Antibody Fv mutants against a toxin from Gammaproteobacteria

Target toxin: MPAYHLTPDAQADLIEIRRYTIQEWGTNQSQSYLSELRQAISLLAESPSLGKHRTDVGTGVLSFPHGSHVIYYIKHSSHIVVFAVLHQRMLPSHHLTQRNII

Starting Fv: VH: QVQLVQSGAEVKKPGSSVKVSCKASGYTGPGLEISWVRQAPGQGLEYLGYIFSFYDAENYNDKFKGRVTITADKSTSTAYMELSSLRSEDTAVYYCARNTGPRNYTAMPVWGQGTMVTVSS VL: DVVMTQSPLSLPVTLGQPASISCRSSQSLLRNNGYNYLYWFQQRPGQSPRRLIYKGSNRDSGVPDRFSGSGSGTDFTLKISRVEAEDVGVYYCMQDIQLPDTFGQGTKLEIK

Predicted structure:
Amino acid sequence: MPAYHLTPDAQADLIEIRRYTIQEWGTNQSQSYLSELRQAISLLAESPSLGKHRTDVGTGVLSFPHGSHVIYYIKHSSHIVVFAVLHQRMLPSHHLTQRNII
Amino acid sequence: QVQLVQSGAEVKKPGSSVKVSCKASGYTGPGLEISWVRQAPGQGLEYLGYIFSFYDAENYNDKFKGRVTITADKSTSTAYMELSSLRSEDTAVYYCARNTGPRNYTAMPVWGQGTMVTVSS
Amino acid sequence: DVVMTQSPLSLPVTLGQPASISCRSSQSLLRNNGYNYLYWFQQRPGQSPRRLIYKGSNRDSGVPDRFSGSGSGTDFTLKISRVEAEDVGVYYCMQDIQLPDTFGQGTKLEIK
Repeated sequence: MPAYHLTPDAQADLIEIRRYTIQEWGTNQSQSYLSELRQAISLLAESPSLGKHRTDVGTGVLSFPHGSHVIYYIKHSSHIVVFAVLHQRMLPSHHLTQRNII
Repeated sequence: QVQLVQSGAEVKKPGSSVKVSCKASGYTGPGLEISWVRQAPGQGLEYLGYIFSFYDAENYNDKFKGRVTITADKSTSTAYMELSSLRSEDTAVYYCARNTGPRNYTAMPVWGQGTMVTVSS
Repeated sequence: DVVMTQSPLSLPVTLGQPASISCRSSQSLLRNNGYNYLYWFQQRPGQSPRRLIYKGSNRDSGVPDRFSGSGSGTDFTLKISRVEAEDVGVYYCMQDIQLPDTFGQGTKLEIK
């Protein structure tokens, strides 16, 4: 099993972050930021307890901020599942209600 | 160097509405996050809400109970704050402020010049 | 809402002397990324607010080094090492860890 899995929604979030950051900063800074986000996800796969428990979002949901974004994930026995990467101003109650958290 | 330029002062009667504009002069990106803050004469700063048009994200301070509406026009890089059912205690200077970009996100480094809204009978 | 409480609310200071403004939050502003979501603003008479300090202790470009921010969690301090005439105004702390953003009541700094 890979150490982490990105849901289709989380993959779409990263694509939107790339589009935004390219428009705002250009390709080099966007690539650097996306690399930082992927590194943060890898660290969370190694140490899932770094996340804050988010019972307001759902049972077992954890979150970890990086830059202006927040990584939302669930811990399984041998890996993590990242189901969202939202801007910190995007309230999870407004933006996660239709997402597959599993 | 993005600057926030607000619309001019307004005098309003109780019960009416006001719509204040905030143009991000010099901005050509996909959308800014704009926050709105007000200050009654001799009083402190009070947060109203924000819009981040790229993400279709917005939120309002519940204190205003749905009287505040914040919108944006991406083609003109302009945000708007509308306050309805005006009362005399809504007399204040209304400020817009922007946050920074994604890597080193920080709140409100740049503020508009303020828009005086006077509500009097 | 996160309640931000400033002390003192009025601060008369002699020119050249230090000044210290306290800000206390009703909950921790420290996230697990190591940042404090705490800001300091200066509002000179008749002007828009100007940011001085971001993320607890980081001074903005163009802000004199006599201004410093310190503290973590729930207790924060803005210090001015030597007050100058242009420092007259109202100082606000603010948090953006939890919506809505909230400000302290303000501290009015005056030269006595």

The site combines a helical face of the toxin, including Tyr20, Glu24, Trp25, Tyr33 and Glu36, with strand and loop residues around Pro65, Ser68 and His87 to Leu91. The heavy-chain CDRs cover the helices, CDR-L1 lies over Phe64 and Pro65, and both chains converge on Arg89. Antibody residues carry H: (heavy) or L: (light) and are numbered sequentially along each chain; unprefixed residues belong to the toxin. The structures here are modeled, and every effect on binding is a prediction drawn from them, not a measurement.

The first mutant pairs H:p.Glu33Asp with H:p.Tyr55Phe and scores far below the starting design, which remains the baseline, the best design so far. In the baseline, H:Glu33 of CDR-H1 forms a salt bridge with Arg89, while H:Tyr55 of CDR-H2 hydrogen-bonds to His69 and rests against His87 and Met90. Shortening the acid or removing the hydroxyl could disrupt these polar links, but the mutant cannot be placed reliably on the toxin.

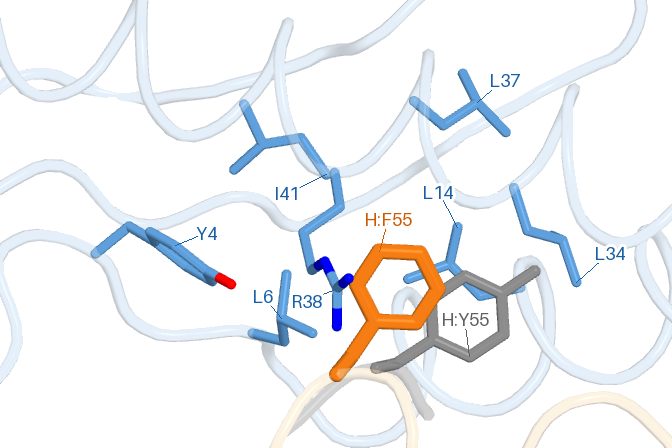
H:p.Tyr55Phe near Leu6, Leu14, Leu34 and Arg38, with the baseline overlaid on the mutant pose, the old side chain gray, the new one orange and toxin residues blue. In every panel, a dashed line is a polar contact in that particular model; the text follows the consensus of the predictions, so the two can differ.

H:p.Tyr105Ser, in CDR-H3, is predicted to strengthen binding and becomes the baseline. The tyrosine lies against Ser68, His87, Gln88 and Arg89 and hydrogen-bonds to Arg89, whereas serine makes no lasting contact. L:Asn33 gains a hydrogen bond to the Pro65 backbone, but H:Glu33 and H:Pro102 lose some packing, so the contacts do not readily explain the gain.

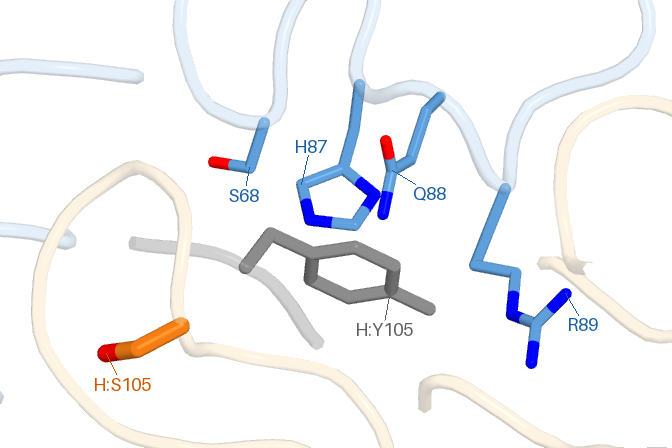
H:p.Tyr105Ser beside Ser68, His87, Gln88 and Arg89.

Together, H:p.Gly29Lys, H:p.Tyr50His, H:p.Phe52Val and H:p.Tyr55Leu are predicted to be severely damaging. H:Gly29 only grazes Gln23 and Glu24, but the CDR-H2 aromatics are well engaged: H:Tyr50 with Arg89, H:Phe52 with Tyr20 and His87, and H:Tyr55 with His69, His87 and Met90. Smaller side chains probably cover this surface poorly, although there is no dependable model of the mutant complex.

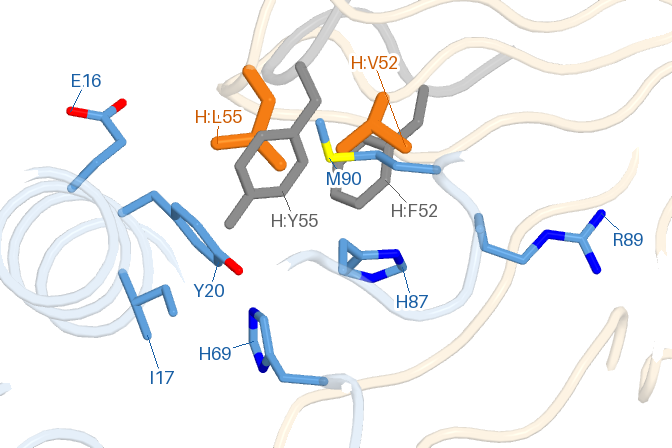
H:p.Tyr55Leu and H:p.Phe52Val among Tyr20, His69, His87 and Met90.

The combination of H:p.Tyr50Lys, H:p.Glu58Tyr, H:p.Gly101Glu and H:p.Asn104Asp scores far below the baseline. Of the replaced residues, only H:Tyr50 makes substantial contact, packing against Arg89 and hydrogen-bonding to its backbone. The mutant docks differently, with H:Lys50 near the similarly charged Arg19, the H:Tyr58 backbone bonded to Gln11, and both new acids skimming Thr27. No single mutation can be blamed.

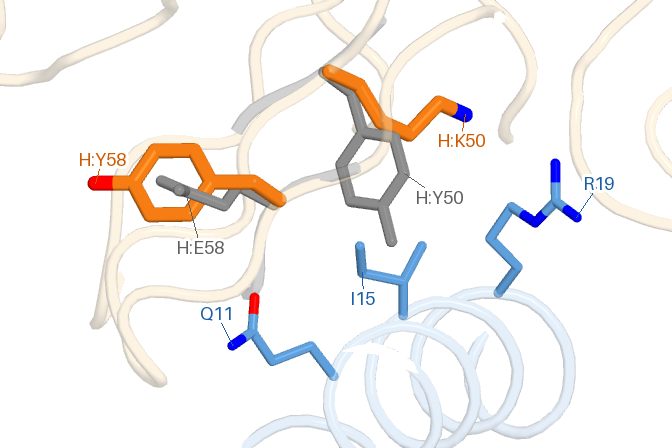
H:p.Tyr50Lys and H:p.Glu58Tyr near Gln11, Ile15 and Arg19, with the baseline overlaid on the mutant pose.

A mutant carrying H:p.Pro30Val, H:p.Gly31Glu, L:p.Leu99Phe and L:p.Asp101Asn is predicted to weaken binding greatly. In the baseline, H:Pro30 sits against Tyr20 and Gln23 and H:Gly31 brushes Tyr20, while in CDR-L3, L:Leu99 meets Leu91 and L:Asp101 pairs with Arg89. Neutralizing that aspartate and adding bulk beside Tyr20 are plausible costs, but the new contacts are uncertain.

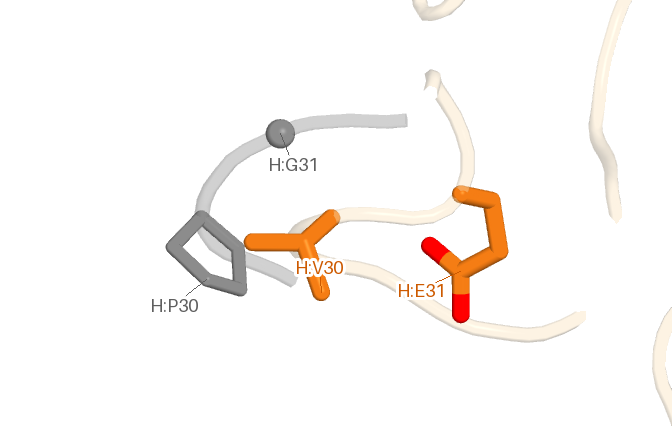
H:p.Pro30Val and H:p.Gly31Glu, with the baseline overlaid on the mutant pose and no toxin residue close enough to draw.

Alone, H:p.Pro30Thr scores far below the baseline. Threonine exchanges the proline's packing against Tyr20 and Gln23 for a hydrogen bond to Gln23. This suggests that the ring's nonpolar surface, or its restraint on the CDR-H1 backbone, matters more than an added polar contact.

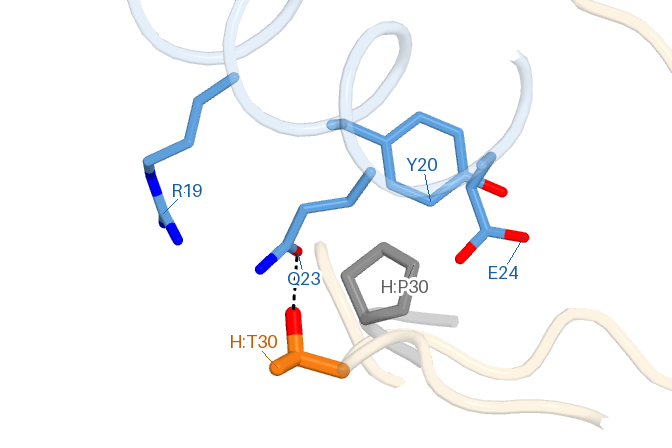
H:p.Pro30Thr with Arg19, Tyr20, Gln23 and Glu24.

H:p.Pro102Tyr is predicted to be tolerated, scoring about level with the baseline, and is not kept. In the current baseline this CDR-H3 proline only just reaches Trp25; tyrosine packs against Trp25 and Gln29 and hydrogen-bonds to the latter. Losses elsewhere may offset this, as H:Arg103 stops packing against Glu36 and L:Asn33 gives up its bond to Pro65.

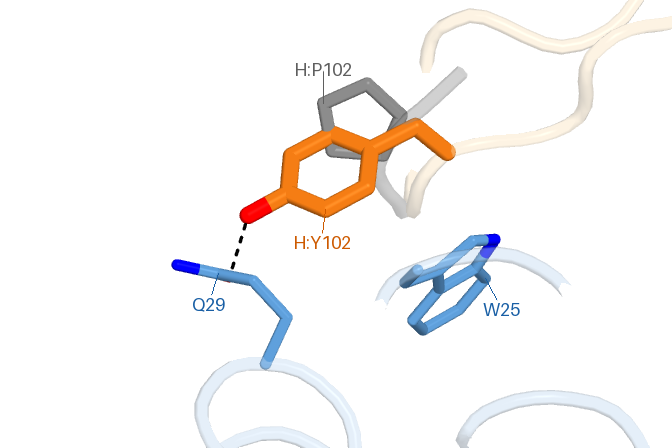
H:p.Pro102Tyr next to Trp25 and Gln29.

Combining H:p.Tyr50Met, H:p.Phe54Arg, H:p.Arg98Tyr and H:p.Asn104Leu is predicted to be highly damaging. The mutations remove the rings that H:Tyr50 and H:Phe54 place against Arg89 and Tyr20, respectively, and the salt bridge from H:Arg98 in CDR-H3 to Glu24. These likely matter more than the faint contact of H:Asn104 with Gly67, though no trustworthy pose emerges.

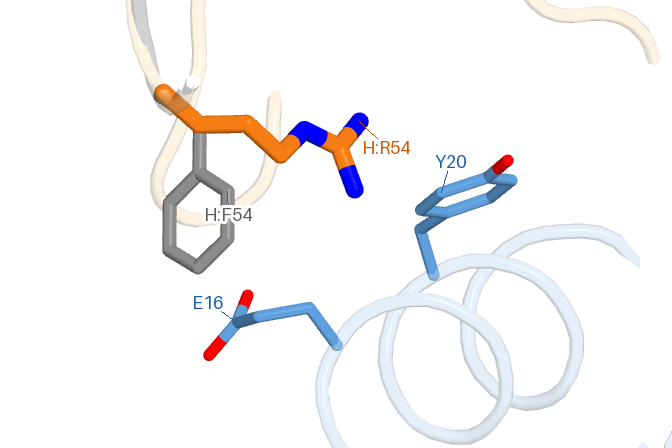
H:p.Phe54Arg near Glu16 and Tyr20, with the baseline overlaid on the mutant pose.

With H:p.Phe54Val and L:p.Arg31Ile, the Fv scores far below the baseline. The original residues lean on Tyr20 and Pro65, respectively. Shorter, branched side chains may fail to reach those partners, but the mutant's placement is too doubtful to tell.

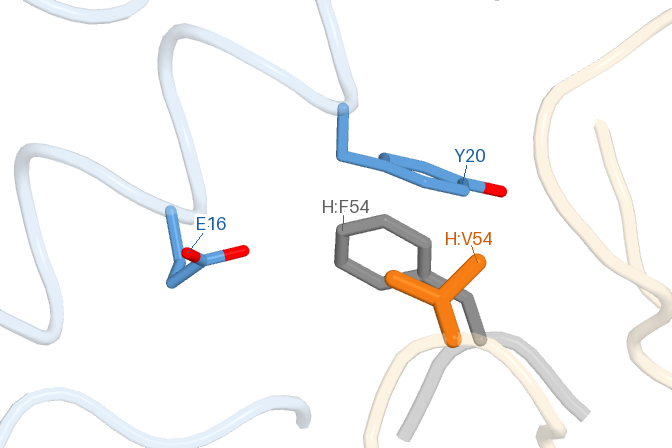
H:p.Phe54Val beside Glu16 and Tyr20.

H:p.Ala57Thr, in CDR-H2, is predicted to weaken binding. Either residue makes only glancing contact with Arg89, Met90 and His95. However, H:Tyr55 loses its hydrogen bond to His69 and H:Asn59 its packing against Leu91, suggesting that the larger side chain unsettles its neighbors.

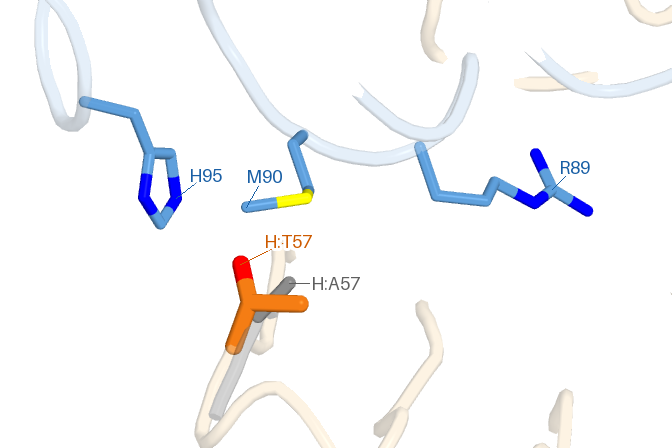
H:p.Ala57Thr with Arg89, Met90 and His95.

The pair H:p.Ser35Gln and H:p.Pro102Leu is predicted to be advantageous, and both join the baseline. H:Gln35 hydrogen-bonds to Arg89, as the serine does. H:Leu102 extends the proline's marginal contact with Trp25 into packing against Thr21, Trp25, Gln29 and Tyr33, and its backbone bonds to Ser68, although L:Asn33 loses its bond to Pro65. A nonpolar side chain suits this partly aromatic patch, but neither mutation is tested alone.

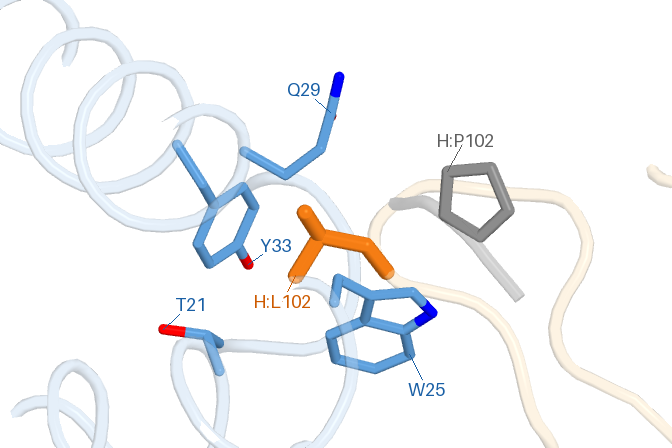
H:p.Pro102Leu among Thr21, Trp25, Gln29 and Tyr33.

H:p.Pro30Arg scores below the new baseline. Proline fits against Tyr20, Gln23 and Glu24, whereas arginine merely skims the last two and forms no salt bridge. Elsewhere, a backbone bond to Ser68 shifts from H:Arg103 to H:Leu102, and packing against Met90 and Gln29 is reduced. As with threonine, losing the proline's close fit is the likely cost.

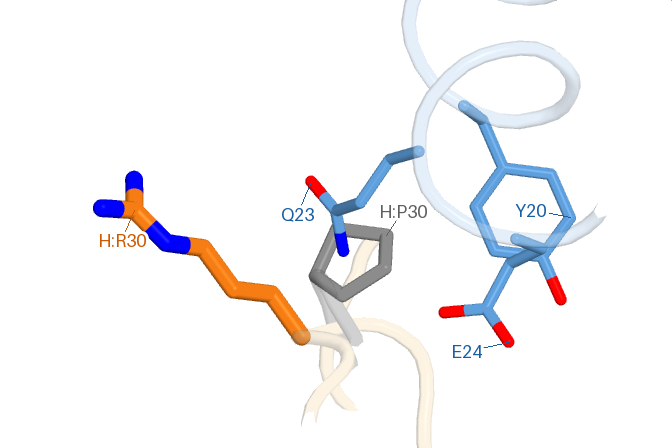
H:p.Pro30Arg beside Tyr20, Gln23 and Glu24.

The set H:p.Glu33Gln, H:p.Asn59Gln, H:p.Arg98Lys and H:p.Gly101Tyr is predicted to weaken binding sharply. It neutralizes a partner of Arg89, lengthens the residue lying against Leu91, shortens the partner of Glu24, and puts a ring where glycine lightly meets Trp25 and Ser68. Any of these could contribute, and the model leaves the new contacts unresolved.

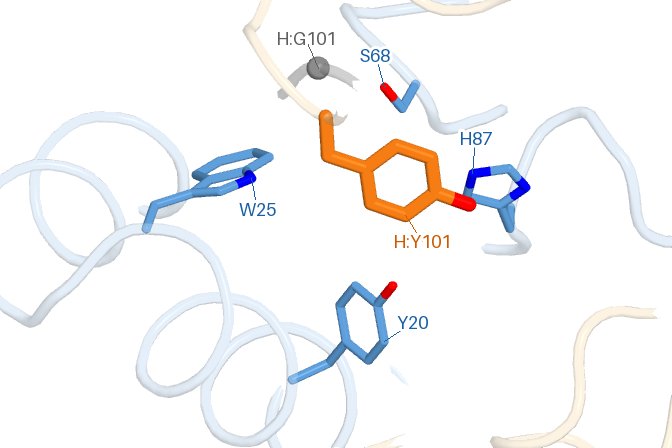
H:p.Gly101Tyr with Tyr20, Trp25, Ser68 and His87.

By itself, H:p.Arg98Glu is predicted to be severely damaging. The arginine forms a salt bridge with Glu24, which glutamate would be expected to repel. Charge reversal is the simplest explanation, although without a reliable pose, a disturbance at the base of CDR-H3 is also possible.

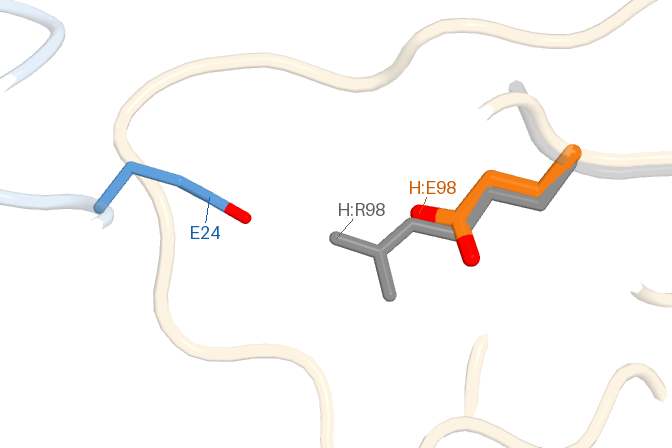
H:p.Arg98Glu and the toxin's Glu24.

The reversion H:p.Ser105Tyr scores about the same as the baseline, so serine stays. Tyrosine regains the packing against Ser68, His87, Gln88 and Arg89 that serine lacks, but H:Thr106 loses a hydrogen bond to Gln88 and H:Ala57 its packing against Met90. In this background, the gains and losses appear to cancel.

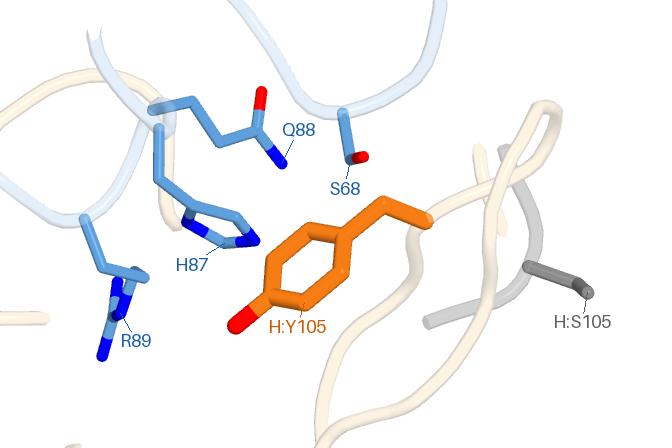
H:p.Ser105Tyr near Ser68, His87, Gln88 and Arg89, with the baseline overlaid on the mutant pose.

H:p.Gly101Trp with L:p.Asn32Ser scores far below the baseline. Unlike glycine, tryptophan packs widely, against Tyr20, Thr21, Trp25, Ser68, His69 and His87. Yet serine forfeits the hydrogen bond from L:Asn32 to the Leu50 backbone and its packing against Phe64. The framework residue H:Tyr47 also loses its bond to Arg89, and H:Ala57 and H:Leu102 lose some packing. Displacement by the large ring, a looser CDR-L1, or both may be responsible.

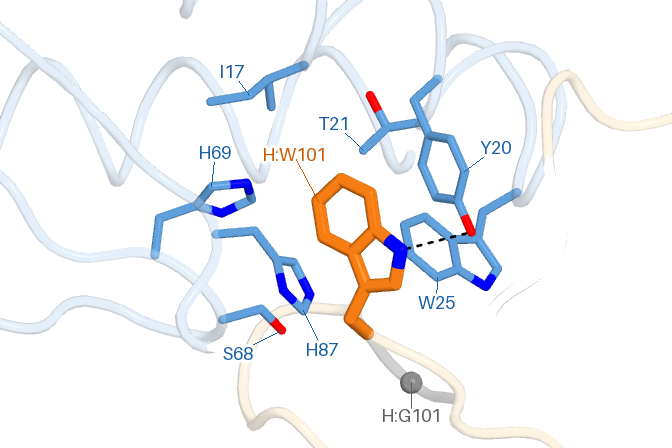
H:p.Gly101Trp among Tyr20, Thr21, Trp25, Ser68, His69 and His87.

Introducing H:p.Gln35Ser, H:p.Tyr55Phe, H:p.Leu102Pro and L:p.Arg31Leu is predicted to weaken binding greatly. The Fv adopts another pose, in which H:Ser35 and H:Pro102 have no stable contacts. H:Phe55 leaves His69, His87 and Met90 for Leu6, Leu14, Leu34 and Arg38, while L:Leu31 meets Tyr20 instead of Pro65. Any benefit from removing the positive charge of L:Arg31 near Lys52 is apparently outweighed.

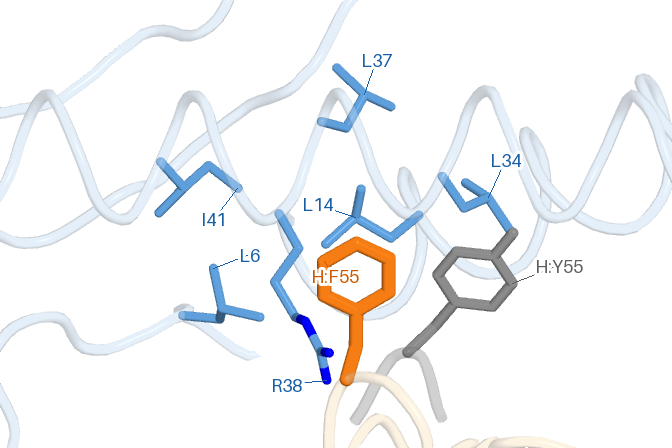
H:p.Tyr55Phe near Leu6, Leu14, Leu34 and Arg38, with the baseline overlaid on the mutant pose.

The mutant with H:p.Phe54Tyr, H:p.Arg103Lys, H:p.Ser105Tyr and L:p.Tyr37Met scores above the baseline and replaces it. H:Tyr54 keeps a ring against Tyr20 and adds packing and a hydrogen bond to Glu16. H:Lys103 preserves the salt bridge with Glu36 and the bond to Ser32, though not the arginine's bonds to Gln29 and Ser68. H:Tyr105 again covers Ser68 and His87 to Arg89, while L:Met37 gives up slight contacts with Pro65 and Gln88. L:Arg31 now bonds to Gln88 in place of H:Thr106. The gain cannot be assigned to any one mutation.

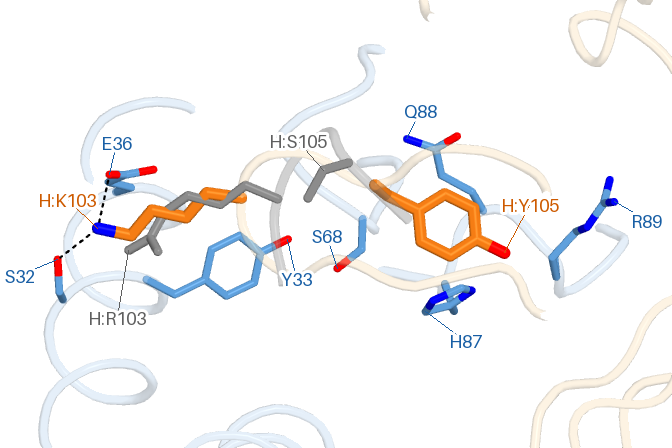
H:p.Arg103Lys and H:p.Ser105Tyr with Ser32, Tyr33, Glu36, Ser68 and His87 to Arg89.

This mutant is the best design overall and scores far above the start. It carries H:p.Ser35Gln, H:p.Phe54Tyr, H:p.Pro102Leu, H:p.Arg103Lys and L:p.Tyr37Met, with the original H:Tyr105 restored, and its interface is modeled with confidence.

Final Fv: VH: QVQLVQSGAEVKKPGSSVKVSCKASGYTGPGLEIQWVRQAPGQGLEYLGYIFSYYDAENYNDKFKGRVTITADKSTSTAYMELSSLRSEDTAVYYCARNTGLKNYTAMPVWGQGTMVTVSS VL: DVVMTQSPLSLPVTLGQPASISCRSSQSLLRNNGYNMLYWFQQRPGQSPRRLIYKGSNRDSGVPDRFSGSGSGTDFTLKISRVEAEDVGVYYCMQDIQLPDTFGQGTKLEIK

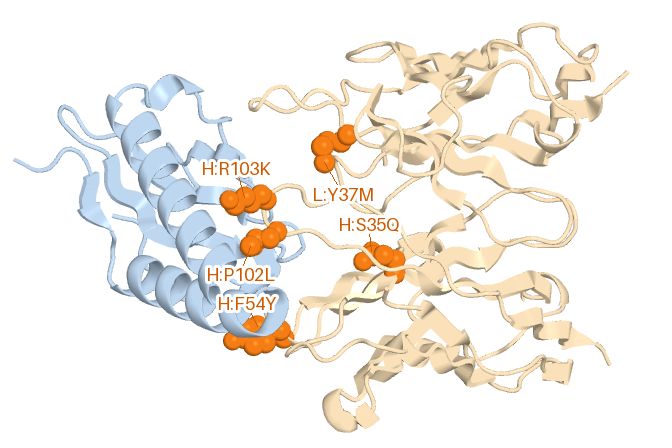
The final complex, with the toxin pale blue, the Fv pale orange and side chains that differ from the start as orange spheres.

The predictions favor a binder that complements the toxin's charges: acids at H:33 and L:101 around Arg89, supported by hydrogen bonds from H:Gln35 and H:Tyr50, arginine at H:98 for Glu24, and a basic residue at H:103 for Glu36. They favor proline at H:30 and aromatics at H:52, H:54 and H:55 over Tyr20, His87 and Met90. Leucine at H:102, against Trp25 and Tyr33, and a hydroxyl at H:54, toward Glu16, accompany the predicted gains, though only in combinations. On the light chain, the best design retains L:Arg31 and L:Asn32 over Pro65 and Phe64, and L:Leu99 against Leu91. H:105 accepts serine or tyrosine.

The clearest things to avoid, each isolated by a single mutation, are an acid at H:98, threonine or arginine at H:30, and threonine in place of the small H:Ala57. Combined mutants also argue against shrinking the CDR-H2 aromatics, removing the H:Tyr55 hydroxyl, altering the acids around Arg89 and enlarging H:Gly101.